Nanobody mutations against a Rieske domain-containing protein

The target is a Rieske domain-containing protein from Neopterygii, and the binder is a nanobody. All structures and outcomes here are computer predictions, untested by experiment.

Target sequence: HFAPERASWRLIGPVTGLSTQRCRLVYSSLGHSADVCLFYVKDEFFAMDARCAHSGGPLCEGDIEEADGVLQVFCPWHDYDFDLRTGRSGTSLQQKVHEVKLEDGSVYVKHASRLSLRPFPVDPKS

Starting nanobody: QVQLQESGGGLVQAGGSLRLSCAASGNTDNIILTGWYRQAPGKERELVAGINLLGITKYADSVKGRFTISRDNAKNTVYLQMNSLKPEDTAVYYCAVRKSGVIPAEPPEDYWGQGTQVTVSS

The two are predicted to dock like this:
């Protein structure tokens, strides 16, 4: 059994590269359940757990909409919506959000695991 | 926190040019937009030009074709090149930055410089 480590700032990549897509999957060394969606919308980056709190649907494939100044992502499986800033929904569901920092032209996400734009090896003995 | 210092203002004859500088120091993390604003006596402060984190620029209609905003990331400095100046451009010019929040629930915040006077004589 692995225990989560303390969250720390994980370098994801340069702002210029990460801003080319509205949503990007970021892989966690703890496995798919801890993967992160990194959103870029209206000059801001947002980070939340990649698997929908309802049934694990892929939020990076969801539509992003704005209503009354609130940016939301819709899970493609059942259309549950989550506020990109807070992770709150119109239901009792809550999506976990992560802190994001821009420093020296790079994007960082605060996370308890290593994060990578490339998948981690499934069974490495490194 | 971030501190902004404007420079380059002054008195110039109509048709002349000035270059304003905005040097950022302190905590420059999370800047997503830098802009130049101006306020003439008896008028509201208005956006003149902006440049976002990707280098995309925008301008007020009244200055398009005459003013150019640019950025030097190595110097943490943003410039406003003002050409073909008119008496109507007379104002205090302010630099401002918008910083995204680190805590997800916090909205972006704006930080302002002290301003630099530009006076265009006829």
């Amino acid at each position: 059994h692995f225990a989560p480590e303390r969250a720390s700032w994980r370098l994801i990549g340069p702002v210029t590269g990460l801003s080319t897509q509205r949503c990007r999957l970021v892989y966690s060394s703890l496995g798919h359940s801890a993967d992160v969606c990194l959103f870029y919308v209206k000059d801001e980056f947002f980070a939340m757990d990649a698997r929908c709190a309802h049934s694990g649907g892929p939020l990076c494939e969801g539509d992003i909409e704005e209503a009354d100044g609130v940016l939301q992502v819709f899970c493609p499986w059942h259309d549950y919506d989550f506020d990109l800033r807070t992770g709150r929904s119109g239901t009792s569901l809550q999506q976990k959000v992560h802190e994001v920092k821009l420093e020296d032209g790079s994007v960082y996400v605060k996370h308890a695991s290593r994060l990578s734009l490339r998948p981690f090896p499934v069974d490495p003995k490194s | 926190q971030v501190q902004l210092q404007e420079s380059g203002g002054g008195l110039v004859q109509a048709g002349g040019s000035l270059r304003l500088s905005c040097a950022a120091s302190g905590n420059t993390d999370n800047i997503i937009l830098t802009g130049w604003y101006r306020q003439a006596p008896g008028k509201e402060r208005e956006l003149v030009a902006g440049i976002n984190l990707l280098g995309i620029t925008k301008y007020a209609d009244s200055v398009k074709g005459r003013f150019t905003i640019s950025r030097d990331n190595a110097k943490n400095t943003v410039y406003l090149q003002m050409n073909s100046l008119k008496p109507e451009d007379t104002a205090v010019y302010y630099c401002a930055v918008r910083k995204s929040g680190v805590i997800p629930a916090e909205p972006p915040e704006d930080y302002w410089g002290q301003g630099t006077q530009v006076t265009v004589s006829s």

Numbering runs sequentially along each chain, without an antibody scheme. In the nanobody's CDR1, N30 forms a backbone-to-backbone hydrogen bond with target L102, D29 lies near the similarly charged target E103, and I32 rests against target D43. In CDR2, N52 hydrogen-bonds to that same D43, L53 meets target V15 and D43, and L54 meets target S19. In CDR3, S100 and P108 lie against target E44, V102 against target W9 and E99, and P104 against target V97, while E106 makes a backbone hydrogen bond with target R85. This design is the first lead, and each variant is built on the current lead and compared with it.

1. What does L53A in CDR2 do? Prediction: The variant scores far below the starting design. Leucine sits against target V15 and D43, whereas with alanine the nanobody has no reliable placement. The larger side chain may be needed to steady the loop in this setting.

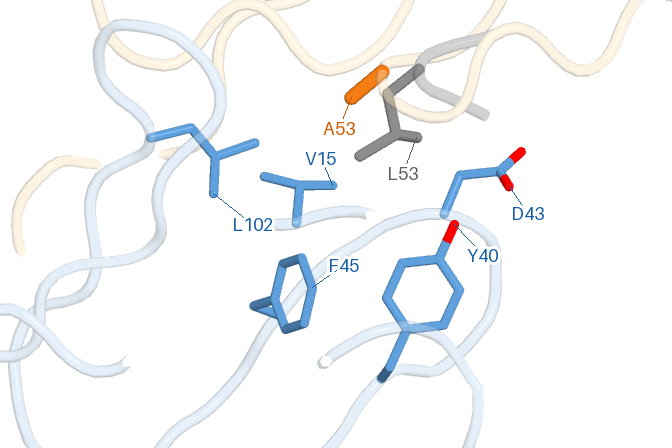
L53A is shown with target V15, Y40, D43, F45 and L102, with the old side chain gray, the new one orange and target residues blue. Throughout, dashed lines are the polar contacts of just the one model drawn; the text counts only contacts that most of the models share.

2. How do D29S and N30H fare together in CDR1? Prediction: They score well below the current lead. Serine removes the negative charge near target E103, but histidine puts a ring where N30 bonds to the backbone of target L102. The binding pose becomes uncertain, and the two effects cannot be separated.

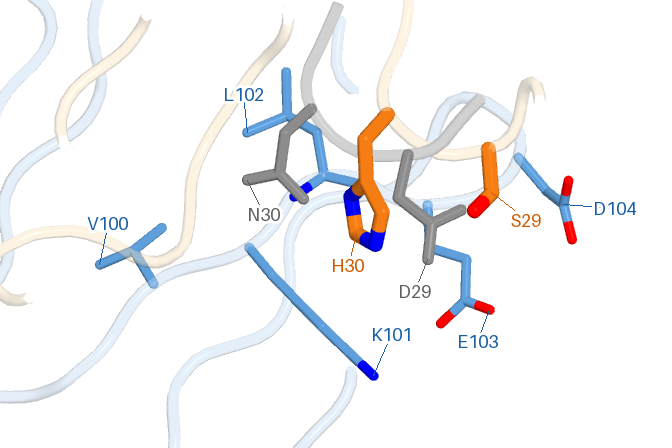
D29S and N30H appear with target V100, K101, L102, E103 and D104.

3. What follows from N52R in CDR2? Prediction: The score falls far below the lead's. N52 hydrogen-bonds to target D43, and although arginine could in principle form a salt bridge there, no dependable complex emerges. The site may lack room for so long a side chain.

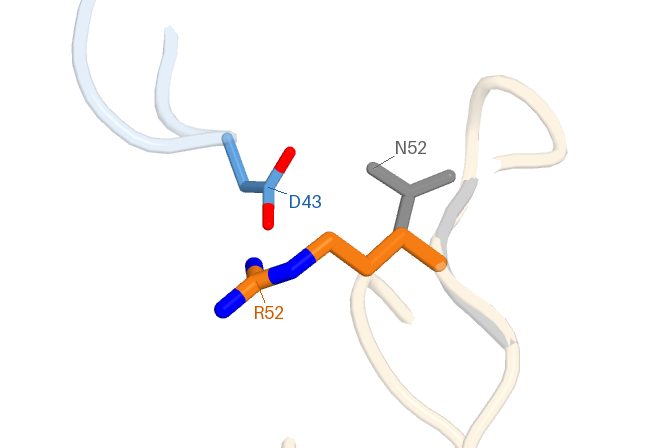
N52R is overlaid on the earlier design's pose beside target D43.

4. What happens with N30L in CDR1 and L54F in CDR2? Prediction: This pair scores far below the current lead. Leucine replaces the polar amide beside target L102, and phenylalanine adds bulk against target S19. Either could account for the nanobody no longer docking convincingly.

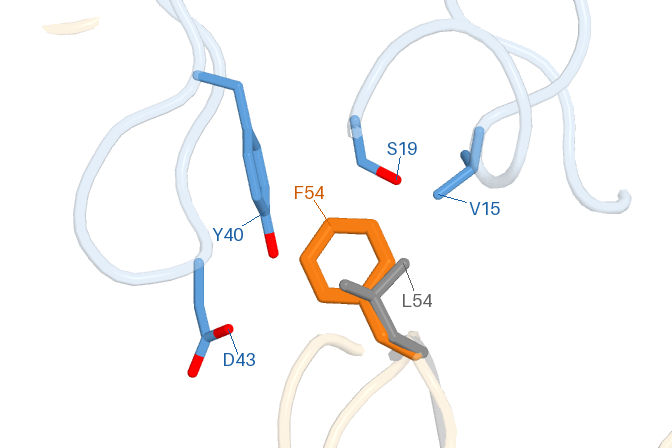
L54F is overlaid on the earlier design's pose with target V15, S19, Y40 and D43.

5. How does L54P in CDR2 perform with I103H in CDR3? Prediction: The variant scores above the starting design and becomes the current lead. Proline keeps the contact with target S19 and adds target Y40, while histidine, like isoleucine, only grazes target E99. Elsewhere, binder N30 gains a further hydrogen bond to the backbone of target L102, and binder L53 now reaches target F45 and L102. Proline's rigid ring may settle CDR2 into a better fit, though neither mutation is tested alone.

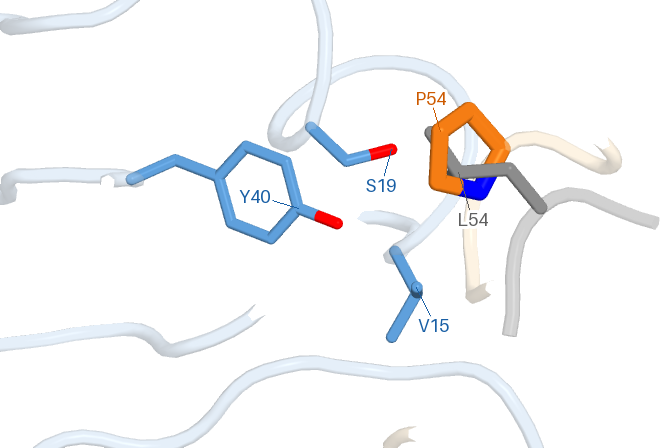
L54P is drawn with target V15, S19 and Y40.

6. What is the effect of N30K in CDR1? Prediction: It scores far below the new lead. N30 is hydrogen-bonded to the backbone of target L102, and with lysine no trustworthy pose is found. A short amide probably suits this strand edge better than a long, charged chain.

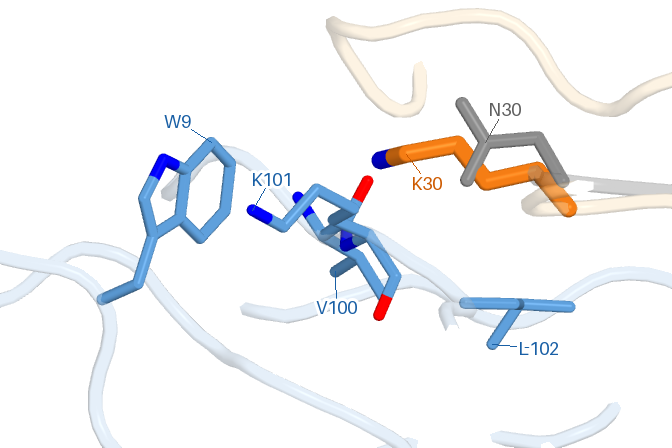
N30K is overlaid on the earlier design's pose with target W9, V100, K101 and L102.

7. Where do D29V in CDR1 and P107Q in CDR3 leave the design? Prediction: It scores well below the current lead. Valine still touches target E103, without the charge repulsion, and glutamine rests on target R85, which proline only brushes. Binder P54, however, loses target S19. The local changes look harmless, so the contacts do not readily explain a drop this large.

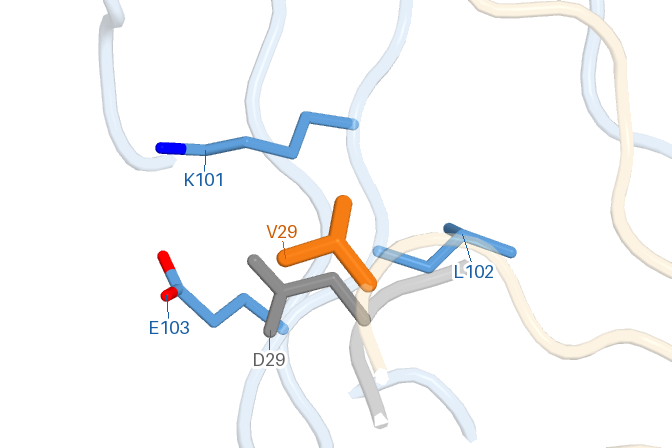
D29V is shown with target K101, L102 and E103.

8. What comes of L33G in CDR1 with P54L in CDR2? Prediction: The combination scores far below the lead. L33 lies against target D43, while glycine holds no lasting contact. Leucine at 54 still meets target S19 and Y40, but binder I32 loses target E44 and binder L53 loses target F45. Both mutations allow more backbone motion, which may loosen the neighboring loops.

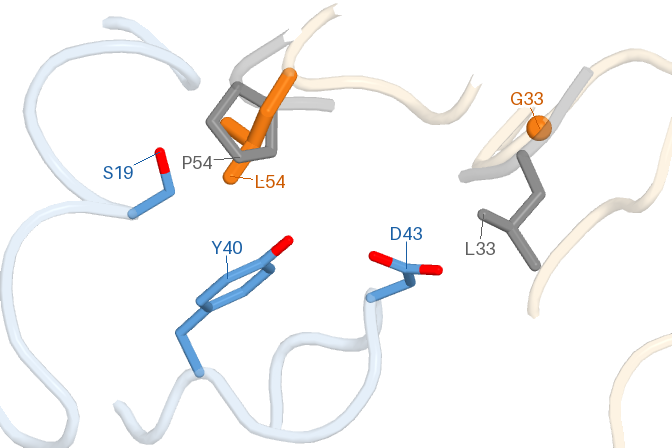
P54L and L33G appear with target S19, Y40 and D43.

9. How do D29L and L33K in CDR1 compare with the lead? Prediction: They score far below it. Leucine removes the like charge next to target E103, and lysine offers an opposite charge where L33 touches target D43. Both look sensible electrostatically, yet the complex has no settled arrangement, suggesting that charge matching is not enough.

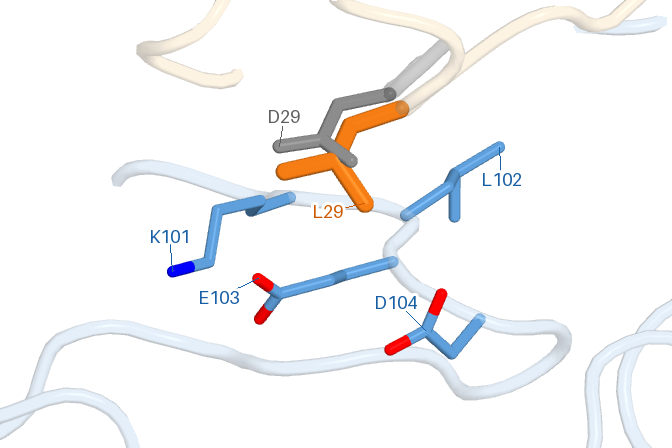
D29L is overlaid on the earlier design's pose with target K101, L102, E103 and D104.

10. What do N52H and P54S do in CDR2? Prediction: The result is a score well below the current lead's. Histidine replaces the amide bonded to target D43, and serine replaces the ring lying on target S19 and Y40. The placement becomes unreliable, perhaps through altered hydrogen-bond geometry, a more flexible loop, or both.

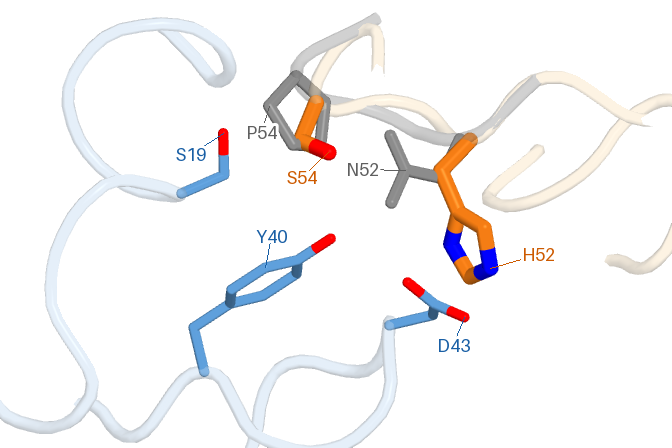
P54S and N52H are overlaid on the earlier design's pose with target S19, Y40 and D43.

11. What does L53A in CDR2 do on the current lead? Prediction: The variant scores above the lead and takes its place. Leucine presses against target V15, F45 and L102, whereas alanine only skims V15 and L102, and binder P54 now gains contact with V15. The same mutation scores far lower in variant 1, so its effect depends on L54P, I103H or both. Plausibly, once proline supports the loop, a smaller neighbor lets it approach the target helix.

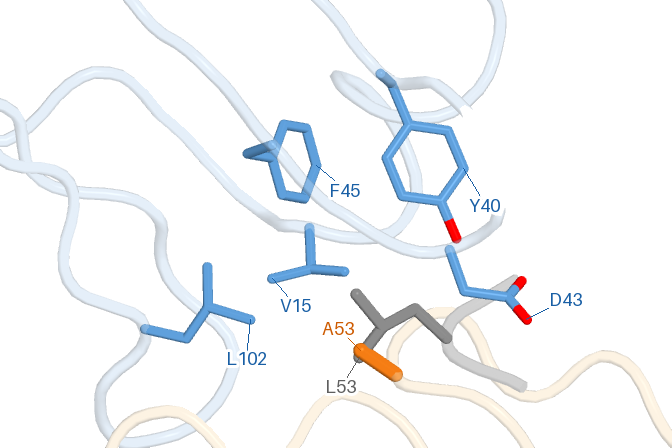
L53A is drawn with target V15, Y40, D43, F45 and L102.

12. How does N52D in CDR2 fare alongside G101A in CDR3? Prediction: Together they score far below the new lead, with no reliable pose. Aspartate turns the hydrogen-bond donor facing target D43 into a like charge, a likely source of repulsion. Alanine also adds a methyl group where glycine just brushes target V100, and may contribute.

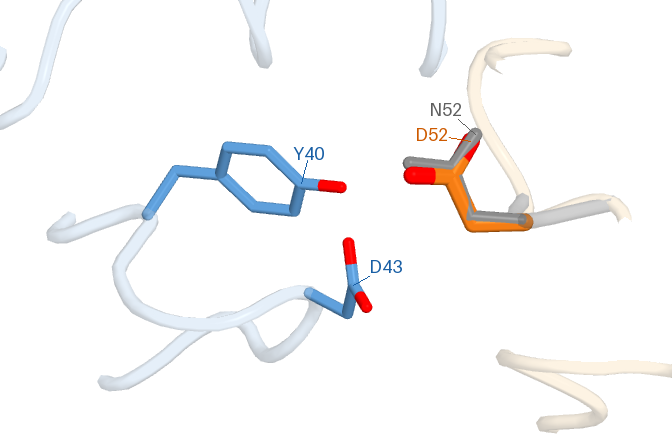
N52D is overlaid on the earlier design's pose with target Y40 and D43.

13. What results from N30V in CDR1 and V102I in CDR3? Prediction: This variant scores well below the current lead. N30 rests on target K101 and bonds to the backbone of target L102, and valine's side chain cannot hydrogen-bond. Isoleucine enlarges the residue sitting on target W9 and E99. The docking is uncertain, and the change at 30 could be enough to explain it.

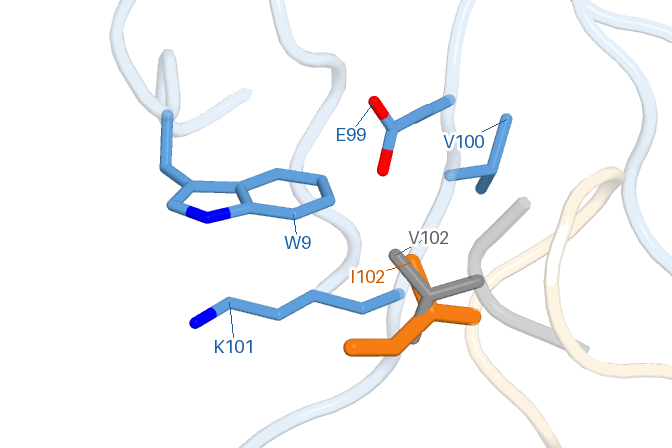
V102I is shown with target W9, E99, V100 and K101.

14. What happens when D29S joins N30R in CDR1? Prediction: The score drops far below the lead's. Neither new residue stays in contact with the target, so the interactions with target K101, L102 and E103 disappear. Binder V102 also loses target W9 and E99, suggesting that CDR1 helps hold CDR3 in position.

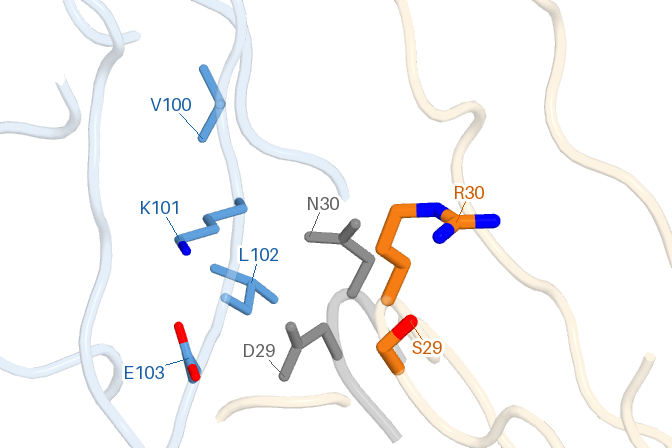
N30R and D29S appear with target V100, K101, L102 and E103.

15. How do I32S in CDR1 and P108V in CDR3 perform? Prediction: They score far below the current lead. Serine gives up the nonpolar bulk that I32 lays against target E44, and valine replaces a proline lightly touching target E44 and R85. No convincing pose remains, which could reflect lost packing or a reshaped CDR3.

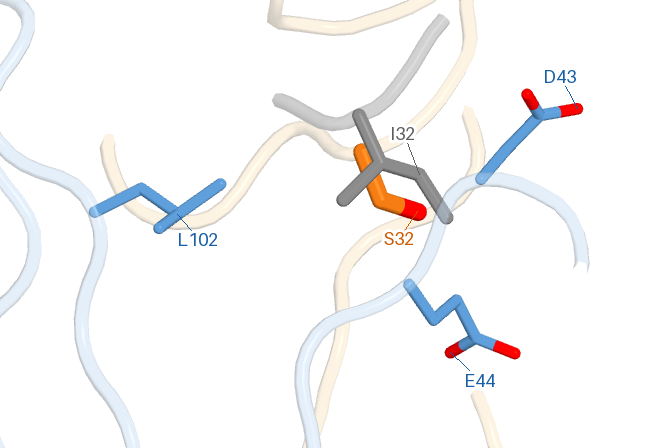
I32S is drawn with target D43, E44 and L102.

16. What is the effect of N52K in CDR2? Prediction: It scores well below the lead. Lysine replaces the asparagine bonded to target D43, and the nanobody's position becomes uncertain, as with arginine. The site seems to depend on a short, neutral donor more than on an opposite charge.

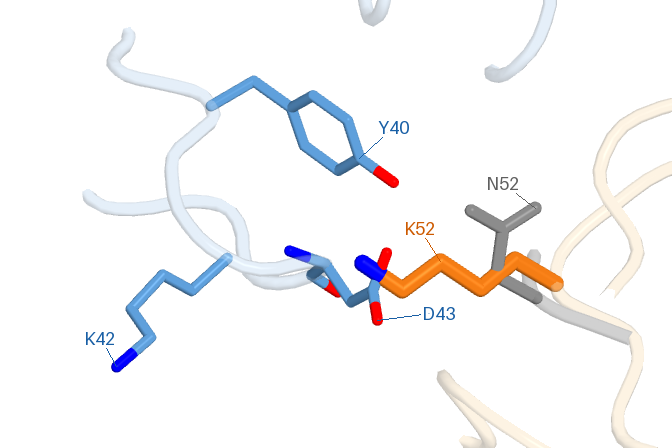
N52K is overlaid on the earlier design's pose with target Y40, K42 and D43.

17. What do N30R in CDR1 and V102T in CDR3 produce? Prediction: The pair scores far below the current lead and yields no dependable complex. Arginine replaces the amide at target K101 and L102, while threonine puts a hydroxyl into the contact with target W9 and E99. Every substitution tried at 30 accompanies a large drop, so threonine's own effect is unknown.

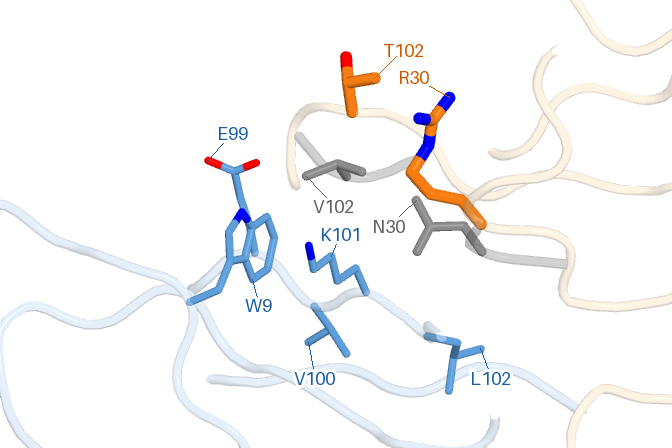
N30R and V102T are shown with target W9, E99, V100, K101 and L102.

The best design overall is variant 11, which carries L53A, L54P and I103H and scores far above the starting nanobody, with a confidently predicted interface.

Final nanobody: QVQLQESGGGLVQAGGSLRLSCAASGNTDNIILTGWYRQAPGKERELVAGINAPGITKYADSVKGRFTISRDNAKNTVYLQMNSLKPEDTAVYYCAVRKSGVHPAEPPEDYWGQGTQVTVSS

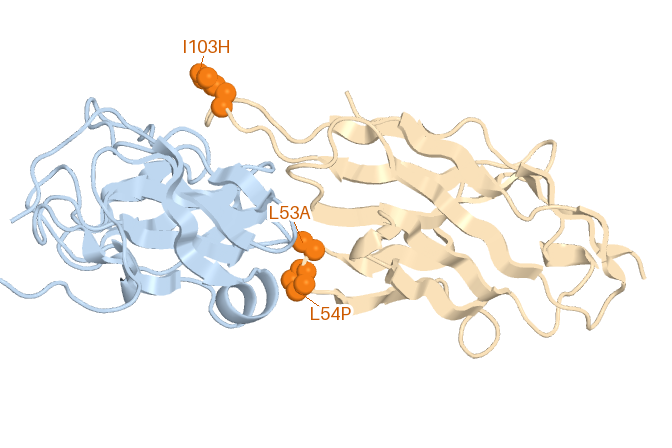
The whole final complex is shown with the target pale blue, the binder pale orange and side chains that differ from the start as orange spheres.

For this target, the predictions favor short, neutral amides at two binder positions: N30 against the backbone of target L102, and N52 facing target D43. They also favor a compact CDR2 tip, with P54 on target V15, S19 and Y40 and alanine at 53, though alanine helps only with L54P and I103H already present.

Around these, the favored design keeps nonpolar binder side chains: I32 on target E44, V102 on target W9 and E99, and P104 on target V97 and E99. Binder S100 also touches target E44, and E106 keeps its backbone hydrogen bond with target R85. These positions are changed only in pairs or not at all, so their individual needs are less certain.

The predictions argue most clearly against long, positively charged side chains at binder positions 30 and 52, even opposite an acidic residue. Variants that replace L33 or P54 also score lower, as do all that remove D29 despite its like charge near target E103, although each of these carries a second mutation.